# Reshaping a minibinder against a Streptosporangiaceae lipoprotein

The target is a lipoprotein from Streptosporangiaceae, possibly a single domain of it. Its site centers on a helix with exposed hydrophobic and small side chains, bordered by strands and by loops carrying several aspartates.

Target sequence: MAQPARHTALSAALVLLSLTACSAQTPPQPTAAQAGETLKTHIDQIMRGANASDVKITDPGGKDIPCGEGKSIRTYAATGVNEIGSGDPDSLVLAMRGALDDDSQYLPVEIAVDQGRLRLFNPRLHTHLILESPSKGQMLALGETDCLPTR

Starting binder, 69 residues: DDEERRRFARVLKRFLRENAGNLEEIHRRNPRFLRAIYRFFLWFVRLVGSFEEVPDDGFDRFERIMRRR

Predicted structure:
């Protein structure tokens, strides 16, 4: 009578393993709207953390821009001013990067900070950021999602 | 990509060198800005593992300011 209990226990373990594997294999891709709203919070955080004044929203986003087969892009952009200290474009780009939460997981894709420009990509959120200082004291943060499911 | 990392290093070194004598005033007038520069440094060090060319000038003072609350 001892043998049936061992087979039953093994069958239960296999079922639990299958459920765990399914959960781990398919992380959901965000929708364009979800990624777009999180991107907006990142840019607002950048402007706040870089001590920007005169913040202007130059692209308010909030629109699904079609990019094919039930997919959309979302955008967001802001400008700000900080002329305290040197106000040098490259220092402003460093501050904009540093204003992002470490947990945001943006990776550098193109580094031209000595030209006042930094491009970042978030592989989990599928968002791109361009951080730019076109002139002394001026800050620009431009954001765009990948082509993501509209729904 | 070593060239991109050297660009970051040069900008950070220049900022610290140019502002070493003025860090406390900068922090008082712009507390979030200086904190953001420090957080960039931490992010950059994590990205590259270590950074042997961090300038000594002003860095100890910079770190001391950031430790105060």
């Amino acid at each position: 009578m001892a043998q049936p209990a061992r087979h039953t226990a093994l069958s239960a373990a296999l079922v639990l393993l299958s459920l765990t594997a399914c959960s781990a294999q398919t992380p959901p891709q965000p929708t364009a709207a979800q990624a777009g709203e999180t991107l907006k919070t990142h840019i607002d955080q950048i402007m706040r953390g870089a001590n920007a004044s005169d913040v202007k929203i130059t692209d308010p986003g909030g629109k699904d821009i079609p990019c094919g087969e039930g997919k959309s892009i979302r955008t967001y952009a802001a400008t700000g001013v900080n002329e305290i200290g040197s106000g040098d474009p490259d220092s402003l780009v460093l501050a904009m990067r540093g204003a992002l939460d470490d947990d945001s997981q943006y990776l550098p894709v193109e580094i031209a900070v000595d030209q006042g420009r930094l491009r970042l990509f978030n592989p989990r959120l599928h968002t791109h950021l361009i951080l730019e200082s076109p002139s002394k004291g001026q800050m620009l943060a431009l954001g765009e999602t990948d082509c993501l499911p509209t729904r | 990509d070593d060239e991109e990392r050297r660009r970051f290093a040069r900008v950070l070194k220049r900022f610290l060198r140019e502002n070493a004598g003025n860090l406390e005033e900068i922090h008082r007038r712009n507390p979030r800005f200086l904190r953001a520069i420090y957080r960039f440094f931490l992010w950059f060090v994590r990205l590259v593992g270590s950074f042997e060319e961090v300038p000594d000038d002003g860095f100890d003072r910079f770190e001391r300011i950031m430790r105060r609350r």

The binder met this site mainly through its first and third helices. All structures and binding effects described here come from prediction, not experiment. Each variant was made from the best design so far and compared with it, and every replacement was in the binder.

## Valine in place of Ala36, phenylalanine in place of Ile37

Predicted affinity was far lower, with no reliable binding pose. In the third helix, Ala36 had fitted against target Ala95, Gly98 and Ala99, and Ile37 against Leu94 and Ala95. Added bulk may have held the two helices apart.

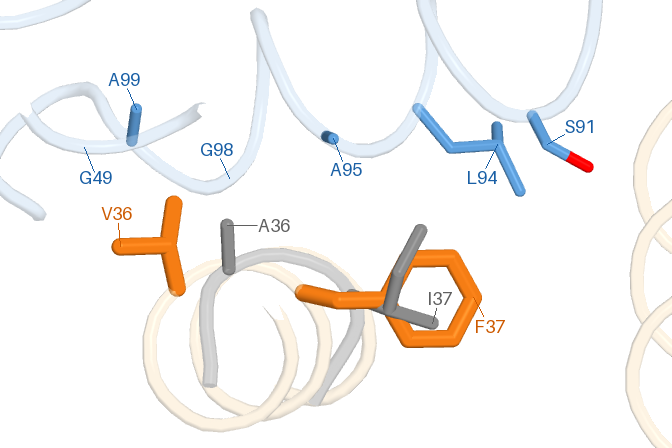
Val36 and Phe37 on the earlier pose near target Leu94, Ala95 and Gly98, with old side chains gray, new ones orange and target residues blue. Only one of the repeated predictions is pictured each time, with dashes for its possible hydrogen bonds; the discussion ignores those that don't recur across predictions.

## Glycine in place of Arg32, valine in place of Phe40

This variant had lower predicted affinity. At the start of the third helix, Arg32 had rested on target Arg48 and Gly49, whereas glycine only grazed Gly49. Farther along, Val40 kept phenylalanine's partners, target Leu94 and Arg97. Both smaller residues probably buried less surface.

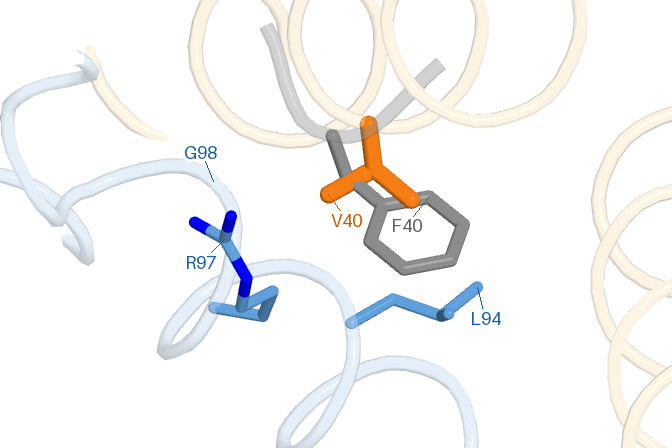
Valine in place of Phe40, beside target Leu94, Arg97 and Gly98.

## Leucine in place of Phe8, alanine in place of Trp43

Predicted affinity fell sharply, and the binder could not be placed with confidence. Phe8, in the first helix, had covered target Leu94, Ile111, Val113 and Leu118. Trp43, in the third, had lain against target Arg97 and Pro108. Losing both aromatic side chains likely sacrificed too much hydrophobic packing.

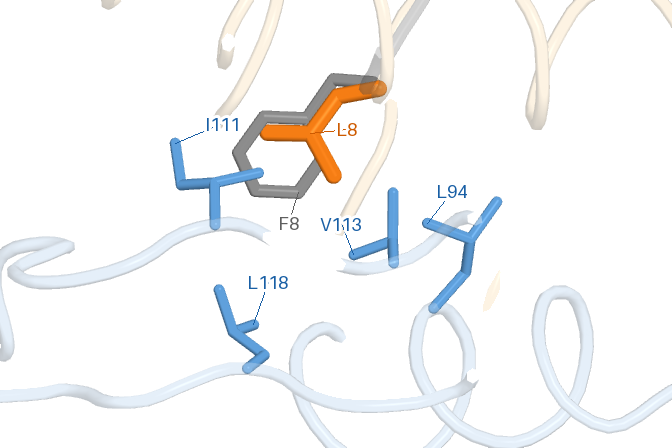
Leu8 on the earlier pose, near target Leu94, Ile111, Val113 and Leu118.

## Histidine in place of Phe8, phenylalanine in place of Leu47

The result was much lower predicted affinity and an uncertain pose. Histidine keeps a ring at position 8 but is polar, a plausible mismatch for that hydrophobic patch. The loop residue Leu47 had touched target Pro108, and its replacement may also have contributed.

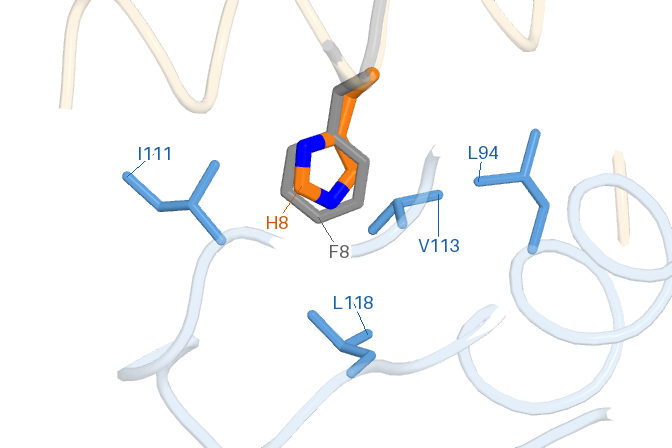
Histidine in place of Phe8, by target Leu94, Ile111, Val113 and Leu118.

## Tryptophan in place of Ala36, proline in place of Arg46

Predicted affinity dropped steeply, leaving no dependable pose. Tryptophan was probably too large for alanine's close fit against the target helix. Proline restricts the backbone and could not maintain the salt bridge from Arg46, in a loop, to target Asp102.

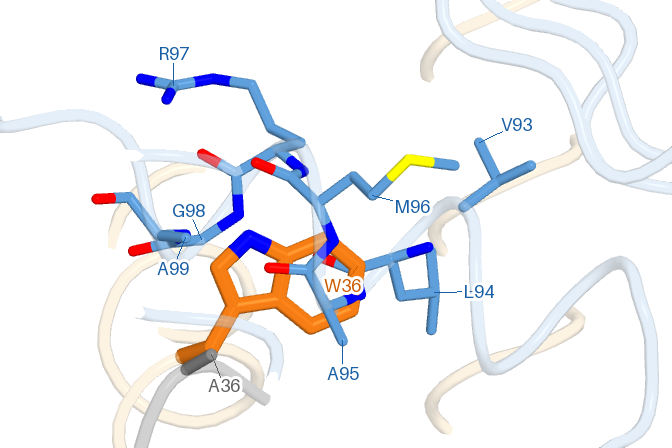
Trp36 on the earlier pose, near target Ala95, Gly98 and Ala99.

## Glycine in place of Arg14, histidine in place of Phe40

Here predicted affinity was far lower, and no convincing complex emerged. Glycine removed the first helix's salt bridge to target Asp90 and may have loosened that helix. Histidine added polarity where Phe40 had covered target Leu94.

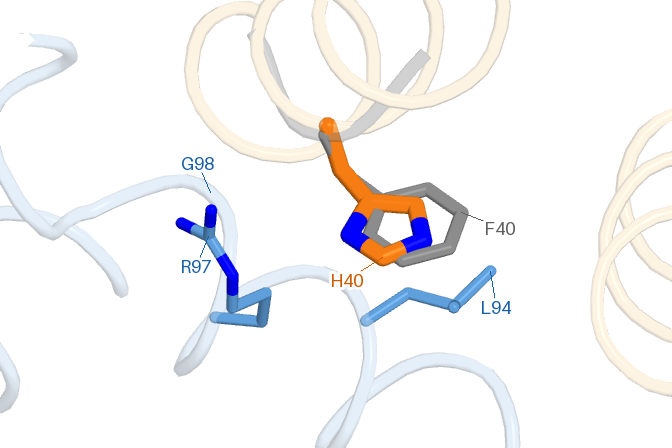
Histidine in place of Phe40, near target Leu94, Arg97 and Gly98.

## Lysine in place of Ile37, histidine in place of Phe40

The pair gave much lower predicted affinity, without a trustworthy pose. Both original side chains had packed against target Leu94. Burying a charge and a polar ring there would likely cost their interactions with water and return little.

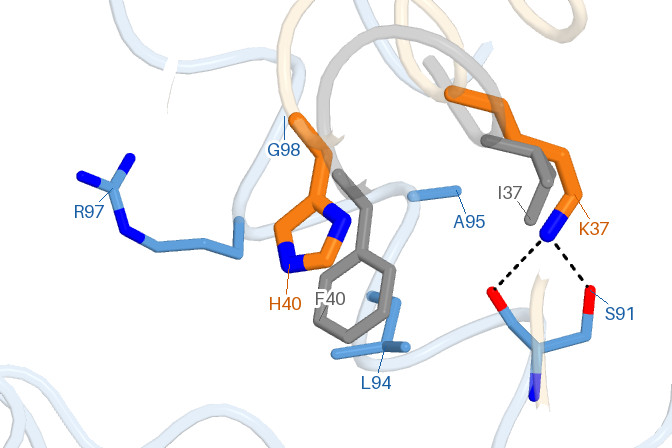
Lys37 and His40, near target Leu94, Ala95 and Arg97.

## Alanine in place of Arg7, tyrosine in place of Asn30

Predicted affinity was higher, and this became the best design so far. In the first helix, Arg7 had formed a salt bridge with target Asp114 and a hydrogen bond to the Ile111 backbone; alanine only brushed Val113 and Asp114. In a loop, Tyr30 gave up asparagine's hydrogen bonds to target Asn51 and Asn82 but still packed against Asn51 and Ile84.

Binder Phe33 gained packing and a backbone hydrogen bond with target Asn51, while binder Arg32 lost touch with target Arg48. A broader ring and a resettled edge may have outweighed the lost polar bonds, though neither replacement was tested alone.

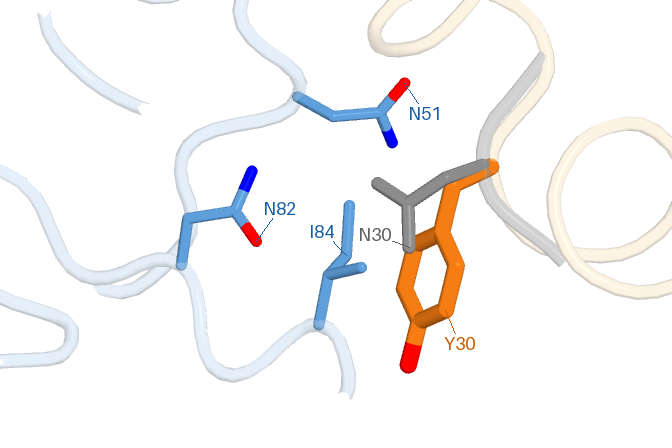
Tyrosine in place of Asn30, beside target Asn51, Asn82 and Ile84.

## Lysine in place of Arg32, tyrosine in place of Arg46

Against the design now carrying Ala7 and Tyr30, predicted affinity was lower. Arg32 had packed on target Gly49 and Asn51, with a backbone hydrogen bond to Asn51, and lysine hardly reached either. Position 46 had no stable contact before or after, suggesting that positive charge alone was insufficient at position 32.

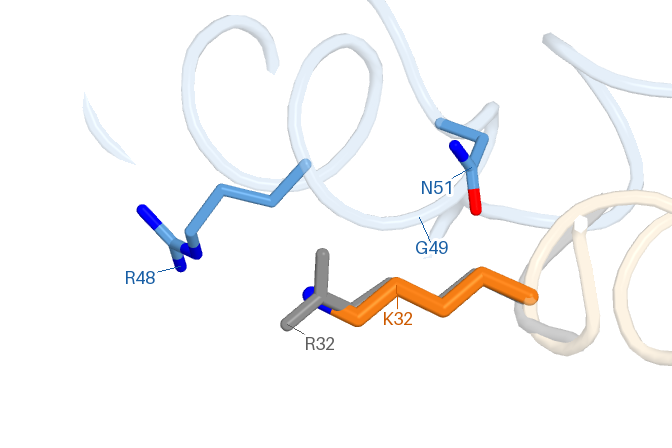
Lysine in place of Arg32, near target Arg48, Gly49 and Asn51.

## Tyrosine in place of Asn19, glutamate in place of Arg39

A large fall in predicted affinity followed. Tyr19, in the first helix, made a new contact with target Gly85. In the third, Glu39 still touched target Gly98 but lost arginine's hydrogen bonds to the Gly98 and Leu100 backbones and its salt bridge to Asp101. Reversing the charge beside that acidic loop was the likelier cause.

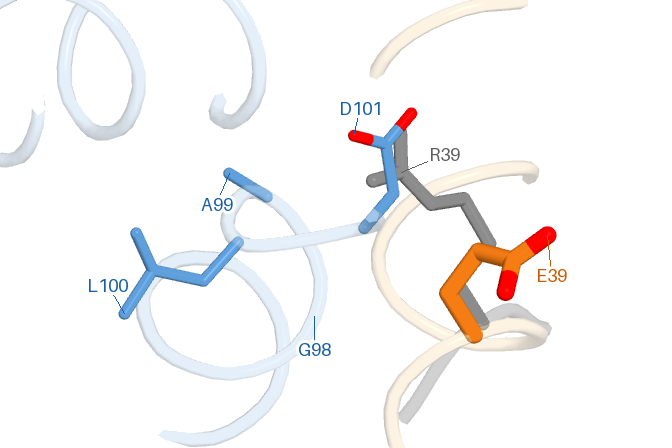
Glutamate in place of Arg39, near target Gly98, Leu100 and Asp101.

## Leucine in place of Ile37, isoleucine in place of Phe40

This pair raised predicted affinity and joined Ala7 and Tyr30 in the best design so far. Leu37 kept target Leu94 and Ala95 as partners, while Ile40 added Gly98 to Leu94 and Arg97. Binder Ala36 regained contact with target Gly98, although some packing on target Ile111 and Asn51 disappeared.

These aliphatic shapes may have let the helices nest more closely. Isoleucine reaches farther than the valine tried earlier, but different accompanying replacements limit that comparison.

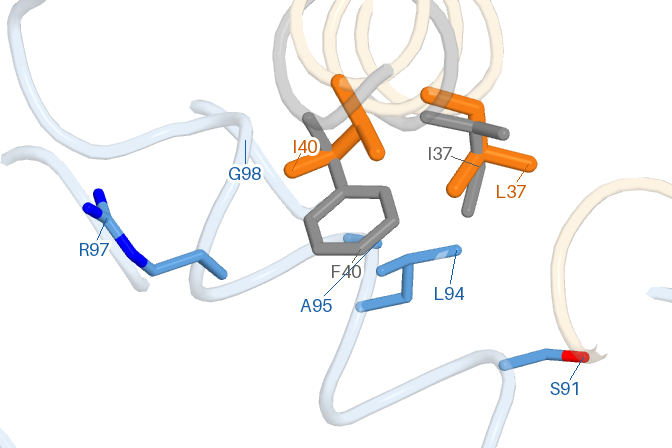
Leu37 and Ile40, beside target Leu94, Ala95, Arg97 and Gly98.

## Alanine in place of Ser50, glutamate in place of Arg64

Predicted affinity was far lower, and the pose became unreliable. Neither Ser50, in a loop, nor Arg64, in the fourth helix, had steadily touched the target, so the contacts offer no explanation.

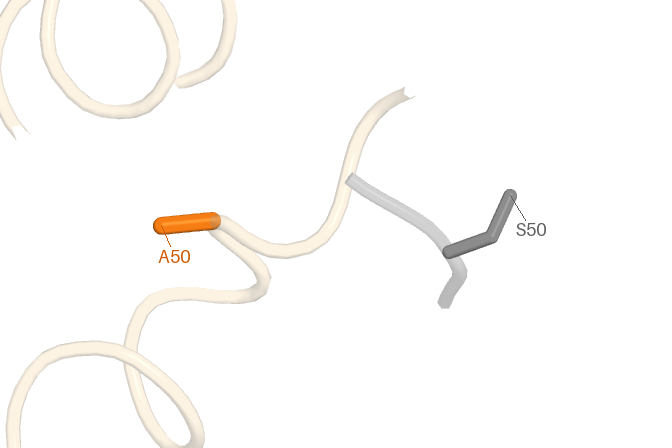
Binder Ala50 on the earlier pose, with no target residue close enough to draw.

## Isoleucine in place of Asp56, glutamate in place of Arg64

Much lower predicted affinity came with an unresolved pose. The loop residue Asp56 also lacked a lasting target contact. Glu64, shared with the previous variant, may have disturbed the binder's fold or charge balance, but it was never isolated.

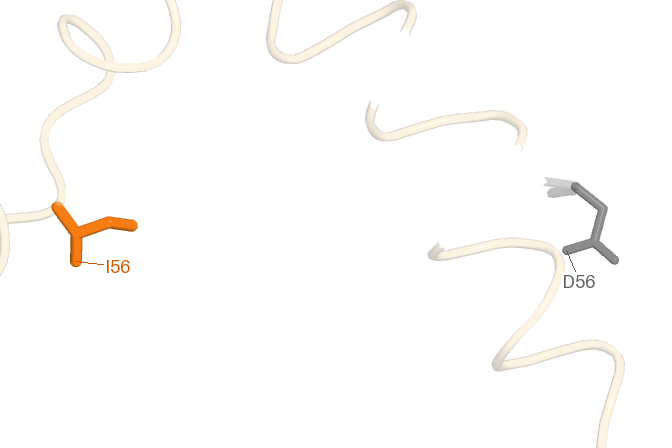
Ile56 on the earlier pose, with no target residue within drawing range.

## Asparagine in place of Arg14, proline in place of Arg32

The variant showed far lower predicted affinity and no credible pose. By now Arg14 formed salt bridges with target Asp88 and Asp90 and a hydrogen bond with Ser91, a network that short, neutral asparagine was unlikely to sustain. Proline may also have distorted the backbone that bonded to target Asn51.

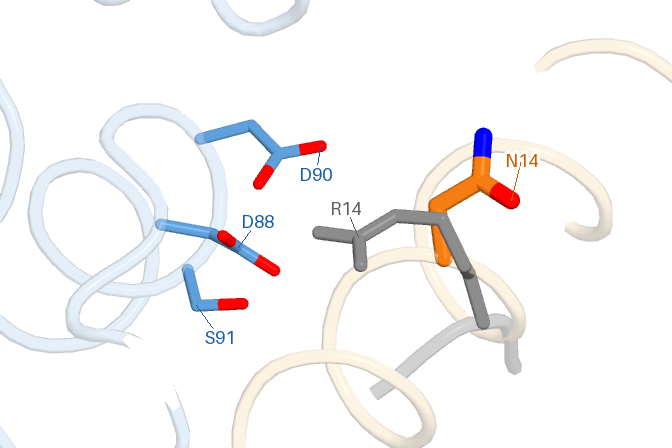
Asn14 on the earlier pose, near target Asp88, Asp90 and Ser91.

## Glutamine in place of Arg14, leucine in place of Ile40

Predicted affinity was much lower, with the binder's placement in doubt. Glutamine is longer than asparagine but equally unable to form salt bridges. Leucine kept position 40 hydrophobic, though its different branching may have fitted less well against target Leu94, Arg97 and Gly98.

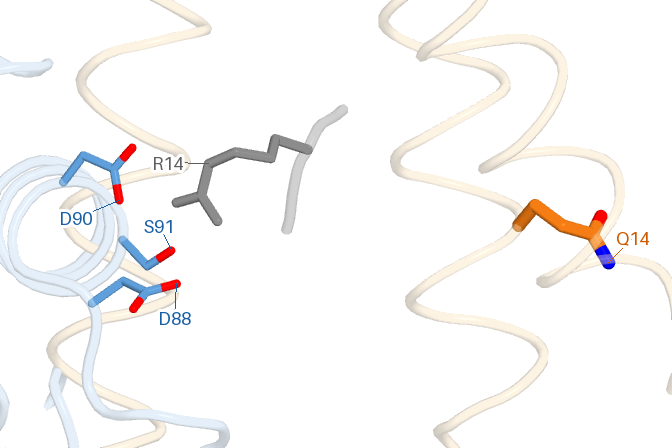
Gln14 on the earlier pose, near target Asp88, Asp90 and Ser91.

## Histidine in place of Arg32, glycine in place of Ala36

These replacements lowered predicted affinity. The pose shifted, and His32 kept target Gly49, reached Gly98 and Ala99, and exchanged the hydrogen bond with Asn51 for one to the Gly98 backbone. Gly36 only skimmed the target helix, and binder Phe8 left target Leu94, Val113 and Leu118. The new contacts apparently did not repay the lost packing.

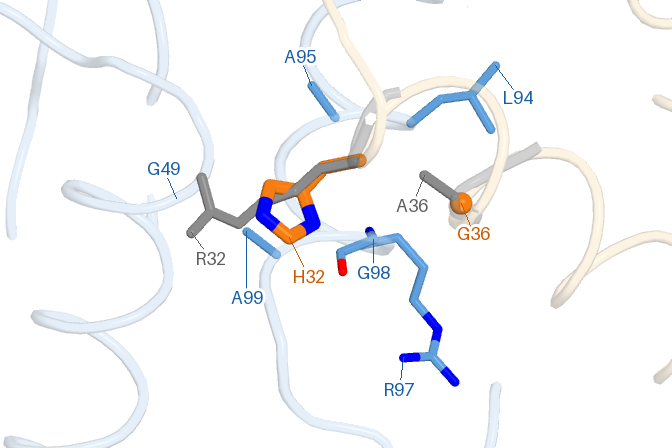
His32 and Gly36 near target Gly49, Ala95, Gly98 and Ala99, with the old binder laid onto the new pose.

## What this target wants from a binder

The best design overall carried Ala7, Tyr30, Leu37 and Ile40. Its predicted affinity was far higher than the starting binder's, and its interface was modelled with confidence.

Final binder: DDEERRAFARVLKRFLRENAGNLEEIHRRYPRFLRALYRIFLWFVRLVGSFEEVPDDGFDRFERIMRRR

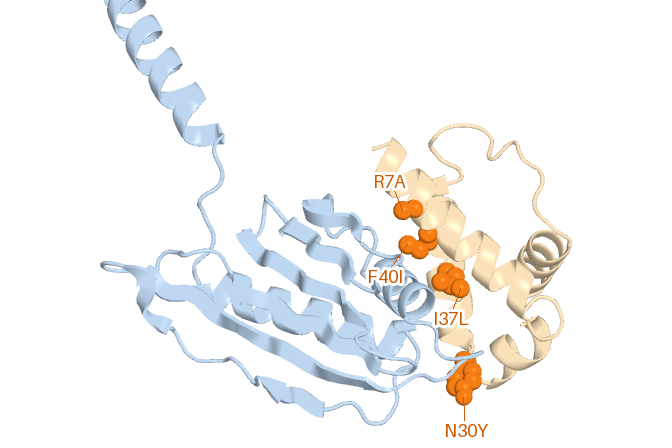
The final complex, with the target pale blue, the binder pale orange and side chains changed from the start as orange spheres.

Because replacements came in pairs, preferences at single positions remain inferences. The predictions favor a hydrophobic center around target Leu94 and Ala95, built from binder Phe8, Val11, Phe33, Leu37 and Ile40. Position 36 appears to need alanine's small methyl group, since variants with either larger residues or glycine lost ground.

At the rim, they favor binder Arg14 beside target Asp88 and Asp90, Arg39 by the target Gly98 backbone, Arg32 by target Gly49 and Asn51, and Tyr30 over target Ile84. The salt bridge from position 7 was dispensable, at least alongside Tyr30.

The predictions argue against polar side chains in the center, bulk at position 36, a neutral residue at 14 and an acid at 39. They also suggest caution with residues away from the interface, such as binder Arg64.